# Side-chain swaps in a nanobody against a DUF2293 protein

The target is a DUF2293 domain-containing protein from Methylosinus.

Target sequence: MADSTNLRSTDRSRFKIPQVLKHMRLHHPNCPSKHRGAIVARVAGRAWIEANIGKAVGITMDCYVRHTLTEYEGLLASGMNRDVARKMVKSKVDETIASWAPAPAS

Starting nanobody, numbered sequentially rather than by an antibody scheme: QVQLQESGGGLVQAGGSLRLSCAASGRIDDDFIQGWFRKAPGKEREFVAAITLSGGKIYYADSVKGRFAFSRDNAKNTVYLQMNSLKPEDTAVYYCVAFSTRASRGNPPRRSDYWGQGTQVTVSS

All structures and outcomes here come from computation, not from experiment.

## CDR2 and CDR3 along the helical face

The first mutant combines Y59K, F99I and G106R. The binder's Tyr59 lies against target Val84, Lys87 and Met88, Phe99 rests on target Leu75 and Ser78, and Gly106 has no lasting contact. Predicted binding declines, and no reliable pose emerges. Losing two aromatic rings may be the cause, though the swaps cannot be separated.

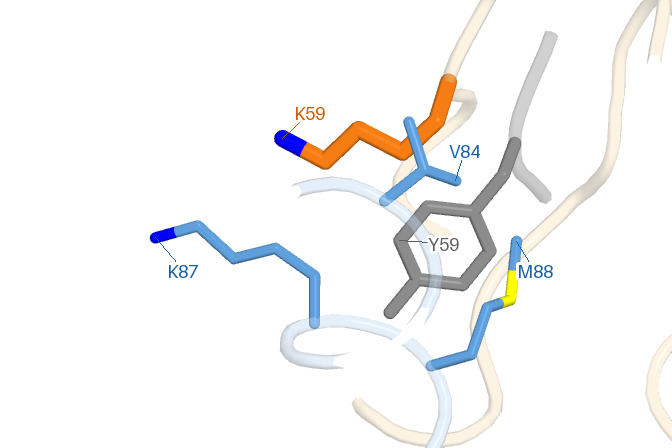
Y59K beside target Val84, Lys87 and Met88, with the old side chain gray, the new one orange and target residues blue. Only one of the repeated predictions is pictured each time, with dashes for its possible hydrogen bonds; a bond that most other predictions lack is treated as absent in the text.

Y59D, S100Q and R111L again replace the tyrosine, along with Ser100, which grazes target Glu71, and Arg111, which rests on target Gly74. The prediction is unfavorable, with another uncertain pose. Both mutants put a charge in place of Tyr59, which suggests that its ring matters.

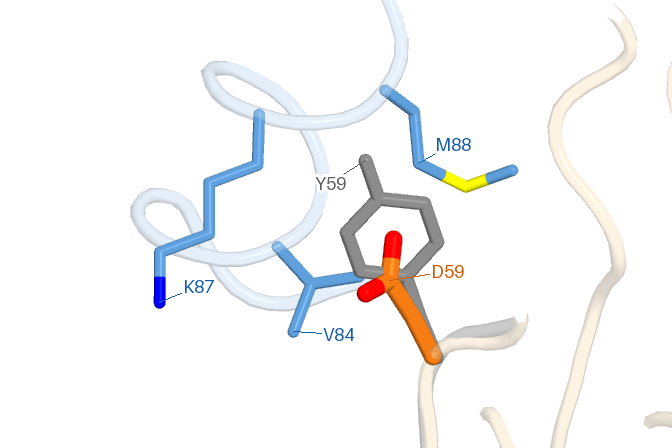
Y59D, overlaid on the earlier pose, with target Val84, Lys87 and Met88.

Next come T52N, R102L and A103S. Thr52 touches target Met88, Arg102 sits near target Lys92, and Ala103 leans on target Leu69. The predicted result is a gain of affinity, making this the working design. Asn52 hydrogen-bonds to the backbone of target Met88, while Leu102 and Ser103 make little contact. The binder's Thr101 backbone also bonds to target Glu71, and Trp115 meets target Ser78. The new bonds and the removal of a positive charge beside Lys92 could each contribute.

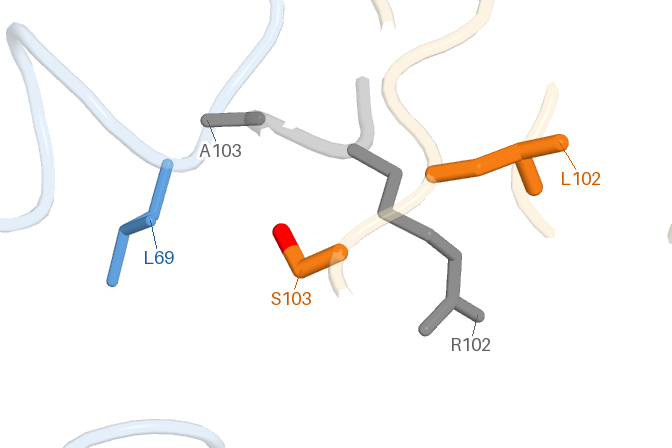
A103S and R102L near target Leu69, with the old binder overlaid on the new pose.

## The edges of CDR3 and CDR1

R105E reverses the charge of a residue that only brushes target Asn30. Predicted binding falls sharply, and the pose becomes unreliable. So faint a contact does not explain a loss this large.

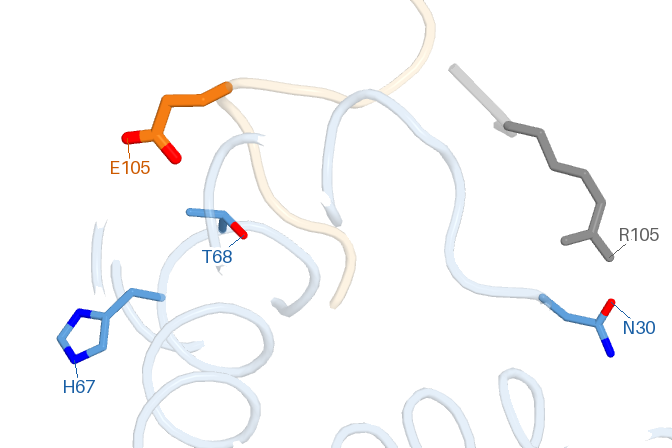
R105E, overlaid on the earlier pose, with target Asn30, His67 and Thr68.

D31N neutralizes a CDR1 aspartate that lightly touches target Glu71 and Lys92. The computed effect is favorable, and the swap joins the working design. Asn31 makes no consistent contact, so the benefit may come from removing a negative charge near Glu71.

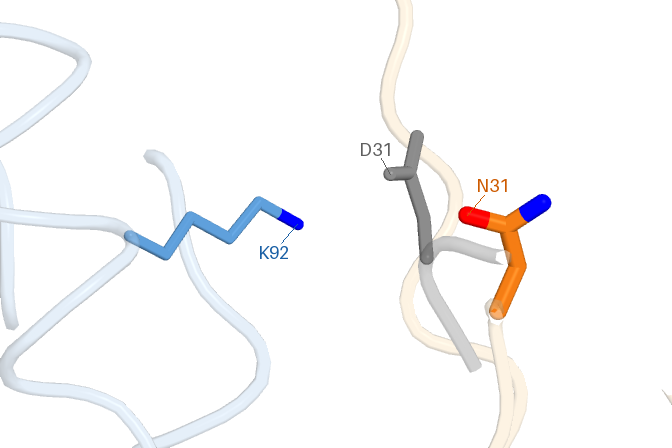
D31N near target Lys92.

P109G removes a proline that rests on target Thr68. Predicted affinity is about the same, and the working design keeps Pro109. Glycine loses the contact, which apparently contributes little.

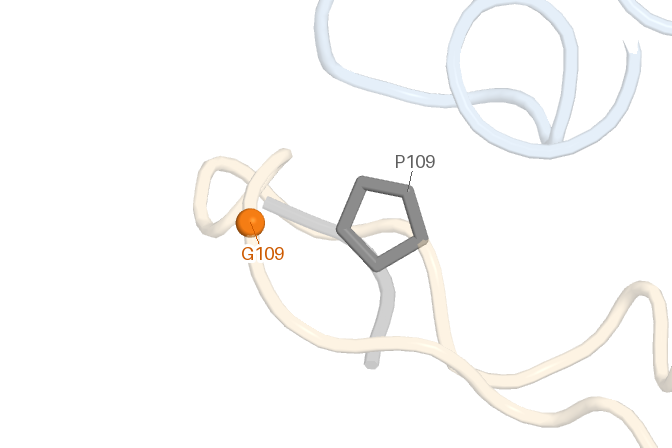
P109G, with the old binder overlaid on the new pose and no target residue close enough to draw.

## Around the target's Glu71

G106V and D113Q alter Gly106, which skims target Lys34, and Asp113, which has no steady partner. Predicted binding improves, and both swaps enter the working design.

The pose shifts. Val106 meets target Leu69, and Gln113 hydrogen-bonds to target Glu71, Ser78 and the backbone of Gly74. The binder's Asn31 and Leu102 now engage target Lys92, while Thr101 trades its earlier contacts for a backbone-to-backbone bond with target Glu71, which Ile33 no longer touches. Glutamine is longer than aspartate and can donate hydrogen bonds to a carboxylate, a plausible advantage, though neither swap is tested alone.

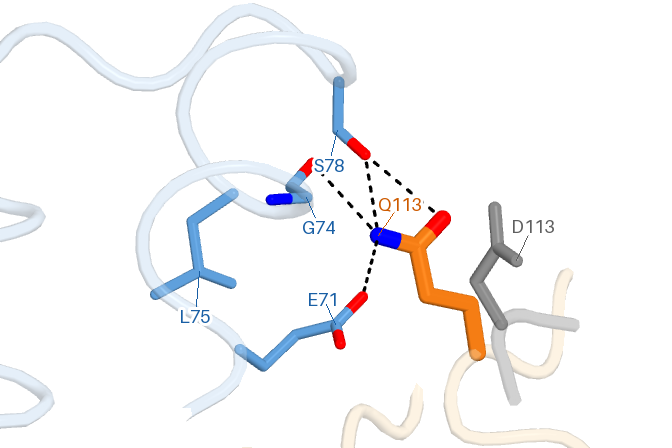
D113Q with target Glu71, Gly74, Leu75 and Ser78.

I33R and T101V change Ile33, which sits against target Leu75 and Met88, and Thr101, with its backbone bond to target Glu71. The prediction is strongly unfavorable, so neither is kept. Val101 retains that bond and reaches target Val89 and Lys92, but Arg33 loses target Leu75. The binder's Asn52 also loses its hydrogen bond, and Phe99 moves from target Ser78 to Met80. A long, charged side chain in this greasy patch is the likelier culprit.

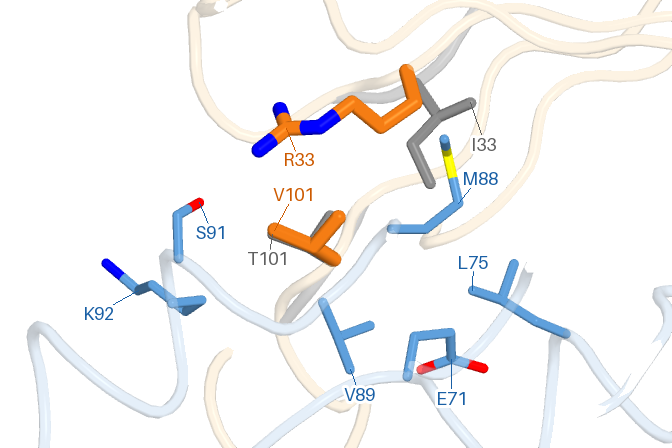
T101V and I33R among target Glu71, Leu75, Met88, Val89 and Lys92.

S100N is paired with R105E. Ser100 grazes target Glu71, and Arg105 now brushes target His67 and Thr68. Predicted affinity hardly changes, and the working design stands. Asn100 and Glu105 remain marginal, near target Glu71 and Thr68 respectively. The earlier cost of R105E therefore seems to depend on the surrounding sequence or pose.

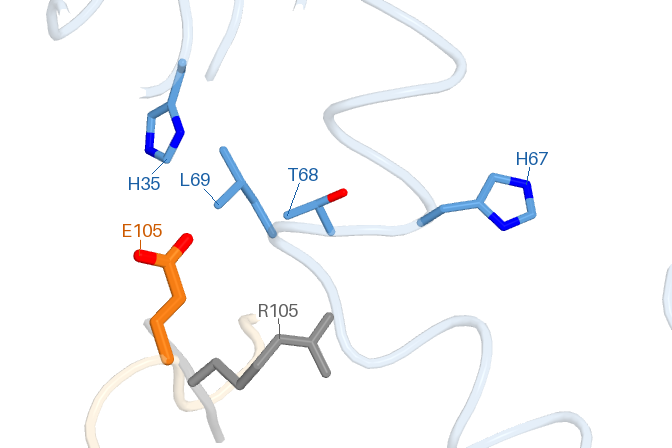
R105E with target His35, His67, Thr68 and Leu69.

S100N returns with T101I, replacing the same serine and the threonine that both meet target Glu71. Predicted binding stays level, and the pair is set aside. Ile101 keeps the backbone bond and adds contact with target Val89 and Lys92. The binder's Arg105 bonds to target Leu69 and Thr96, but Ser103 lets go of target Leu69 and Thr70, so gains and losses may cancel.

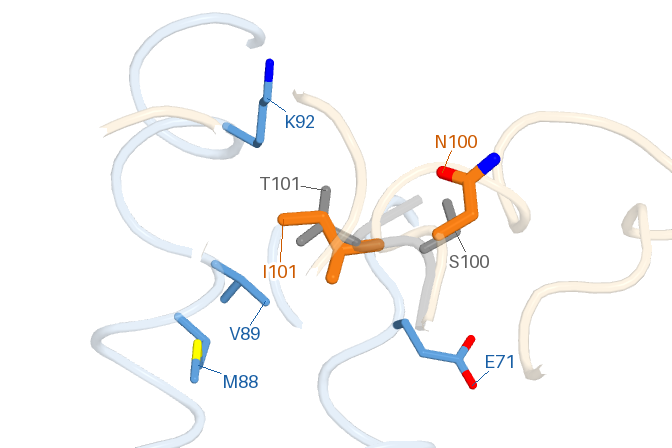
T101I and S100N with target Glu71, Met88, Val89 and Lys92.

S103R and R105I replace Ser103, which lies on target Leu69 and Thr70 and shares a backbone bond with Leu69, and the loosely engaged Arg105. The computed effect is negligible, and neither is adopted. Arg103 adds hydrogen bonds to the backbone of target His67 and Thr70, while Ile105 finds no partner. Those bonds may be offset elsewhere, since the binder's Phe47 and Ser112 lose theirs to target Gly79 and Glu71.

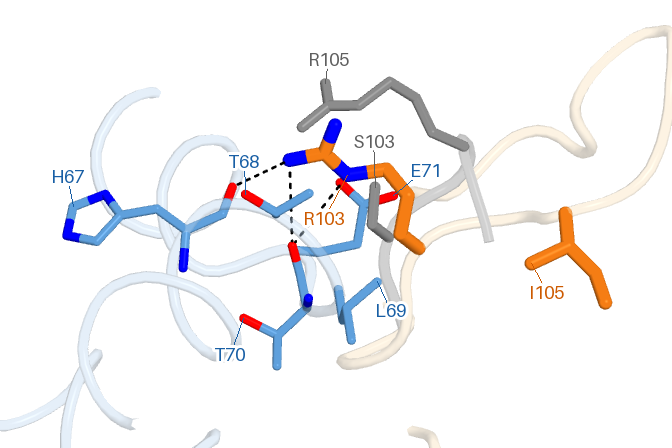
S103R and R105I along target His67 through Glu71.

T101K and S112A alter two residues that hydrogen-bond to target Glu71, Thr101 through its backbone. A large loss of affinity is predicted, and the working design is unchanged. Lys101 still contacts Glu71, but Ala112 has no hydroxyl to offer it. The binder's Asn31 and Leu102 also release target Lys92, and Phe47 loses its bond to target Gly79. Repulsion between Lys101 and target Lys92 could add to the cost of the missing hydroxyl.

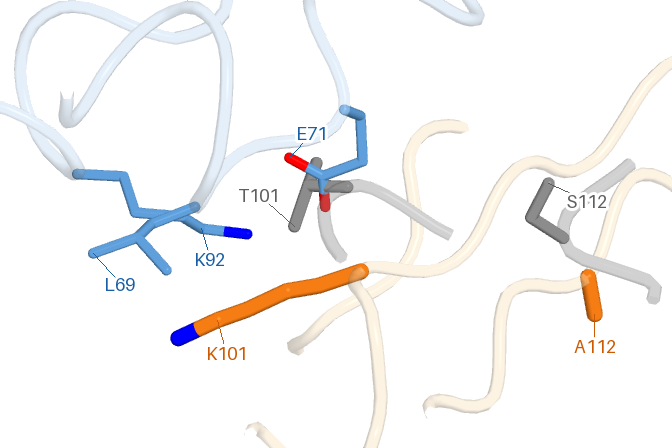
T101K and S112A with target Leu69, Glu71 and Lys92, the old binder overlaid on the new pose.

## The Met88 helix and its surroundings

N52F and Y59R replace Asn52, bonded to the backbone of target Met88, and Tyr59, spread over target Val84, Lys87 and Met88. Predicted binding declines steeply, and both are dropped. Phe52 touches target Ser91 but cannot make the side-chain hydrogen bond. Arg59 loses target Val84 and brings a positive charge close to target Lys87. Either could unsettle the interface, where the binder's Phe47 and Gln113 also lose hydrogen bonds.

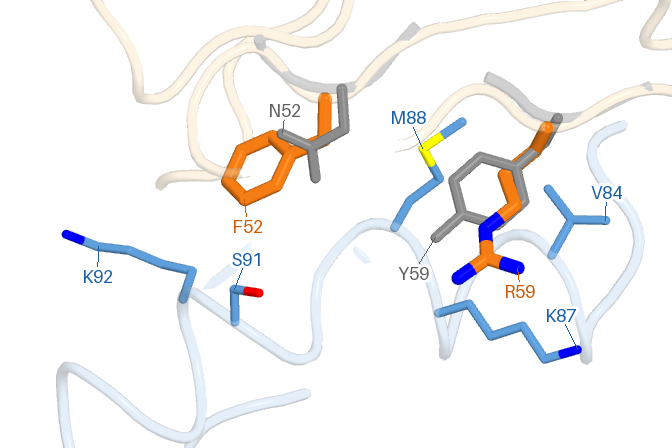
Y59R and N52F with target Val84, Lys87, Met88, Ser91 and Lys92.

D30S changes a CDR1 residue with no regular target contact. Essentially no effect is predicted, and Asp30 stays. Serine is equally unengaged, so this position probably lies outside the interface.

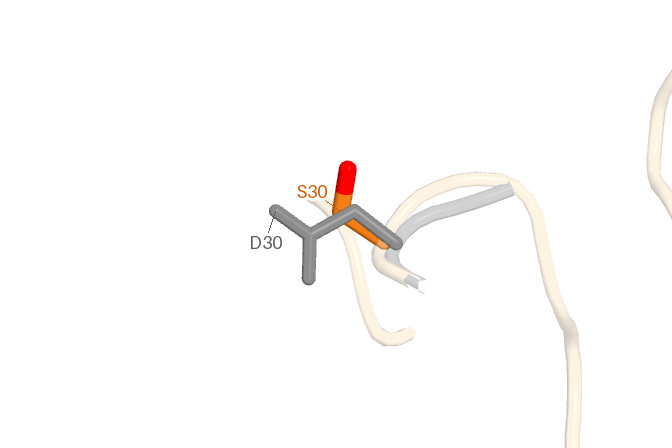
D30S, with no target residue near enough to show.

S100N and T101L revisit the serine and threonine beside target Glu71. Predicted affinity rises, and this becomes the working design. Asn100 remains peripheral, while Leu101 keeps the backbone bond and nestles against target Met88 and Lys92. The binder's Val106 leaves target Leu69. This mutant differs from the S100N and T101I one only at position 101, so the advantage over it belongs to leucine. Its branch sits farther from the backbone, which may help it reach Met88.

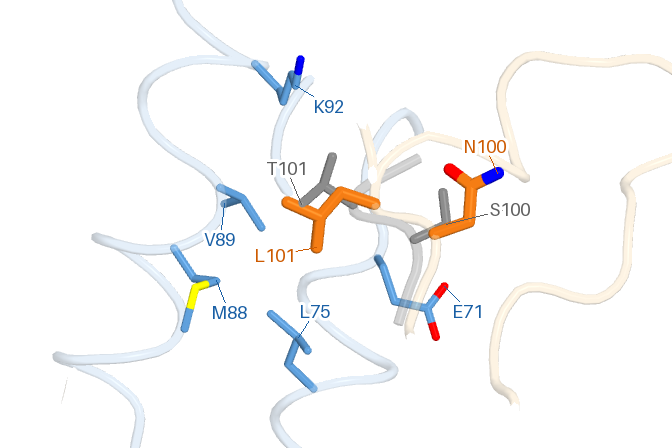
T101L and S100N with target Glu71, Leu75, Met88, Val89 and Lys92.

I33A and S112T change Ile33, now resting on target Met88, and Ser112, bonded to target Glu71. Predicted binding is about the same, so neither is carried forward. Ala33 still touches Met88 and Thr112 keeps the bond, suggesting that both preserve the chemistry needed.

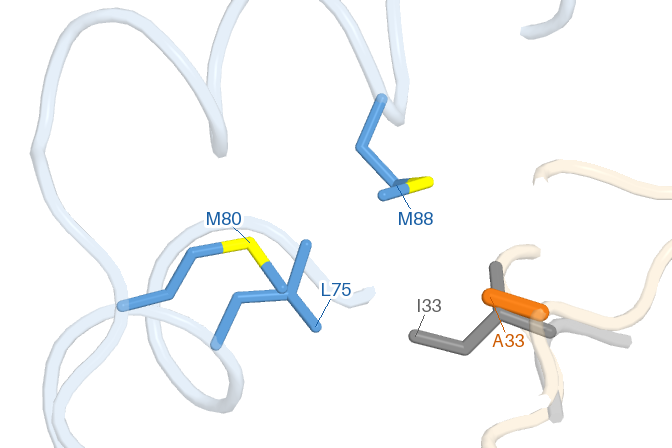
I33A with target Leu75, Met80 and Met88.

## The whole interface

The best design carries D31N, T52N, S100N, T101L, R102L, A103S, G106V and D113Q. It is predicted to bind far better than the starting nanobody, with a confidently modelled interface.

Final sequence: QVQLQESGGGLVQAGGSLRLSCAASGRIDDNFIQGWFRKAPGKEREFVAAINLSGGKIYYADSVKGRFAFSRDNAKNTVYLQMNSLKPEDTAVYYCVAFNLLSSRVNPPRRSQYWGQGTQVTVSS

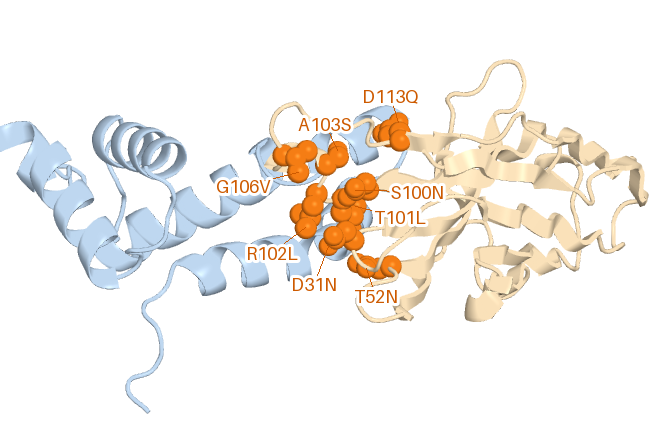
The final complex, with the target pale blue, the binder pale orange and the changed side chains as orange spheres.

The predictions favor covering target Met88 with uncharged side chains: tyrosine at binder position 59, leucine at 101, a nonpolar residue at 33, and asparagine at 52 to bond to the target backbone. Target Glu71 favors hydrogen-bond partners, supplied by the backbone at 101, a hydroxyl at 112 and glutamine at 113. Neutral Asn31 and Leu102 suit target Lys92.

The binder's Phe37, Arg45, Phe47, Phe99 and Trp115 cover the target's surface from Leu75 to Val84, although none is tested alone. Positions 30 and 109 look tolerant, and 105 depends on context.

The predictions argue against charged residues at binder positions 33, 59 and 101, and against removing the hydrogen-bonding groups at 52 and 112, though each of these warnings comes from mutants with several swaps.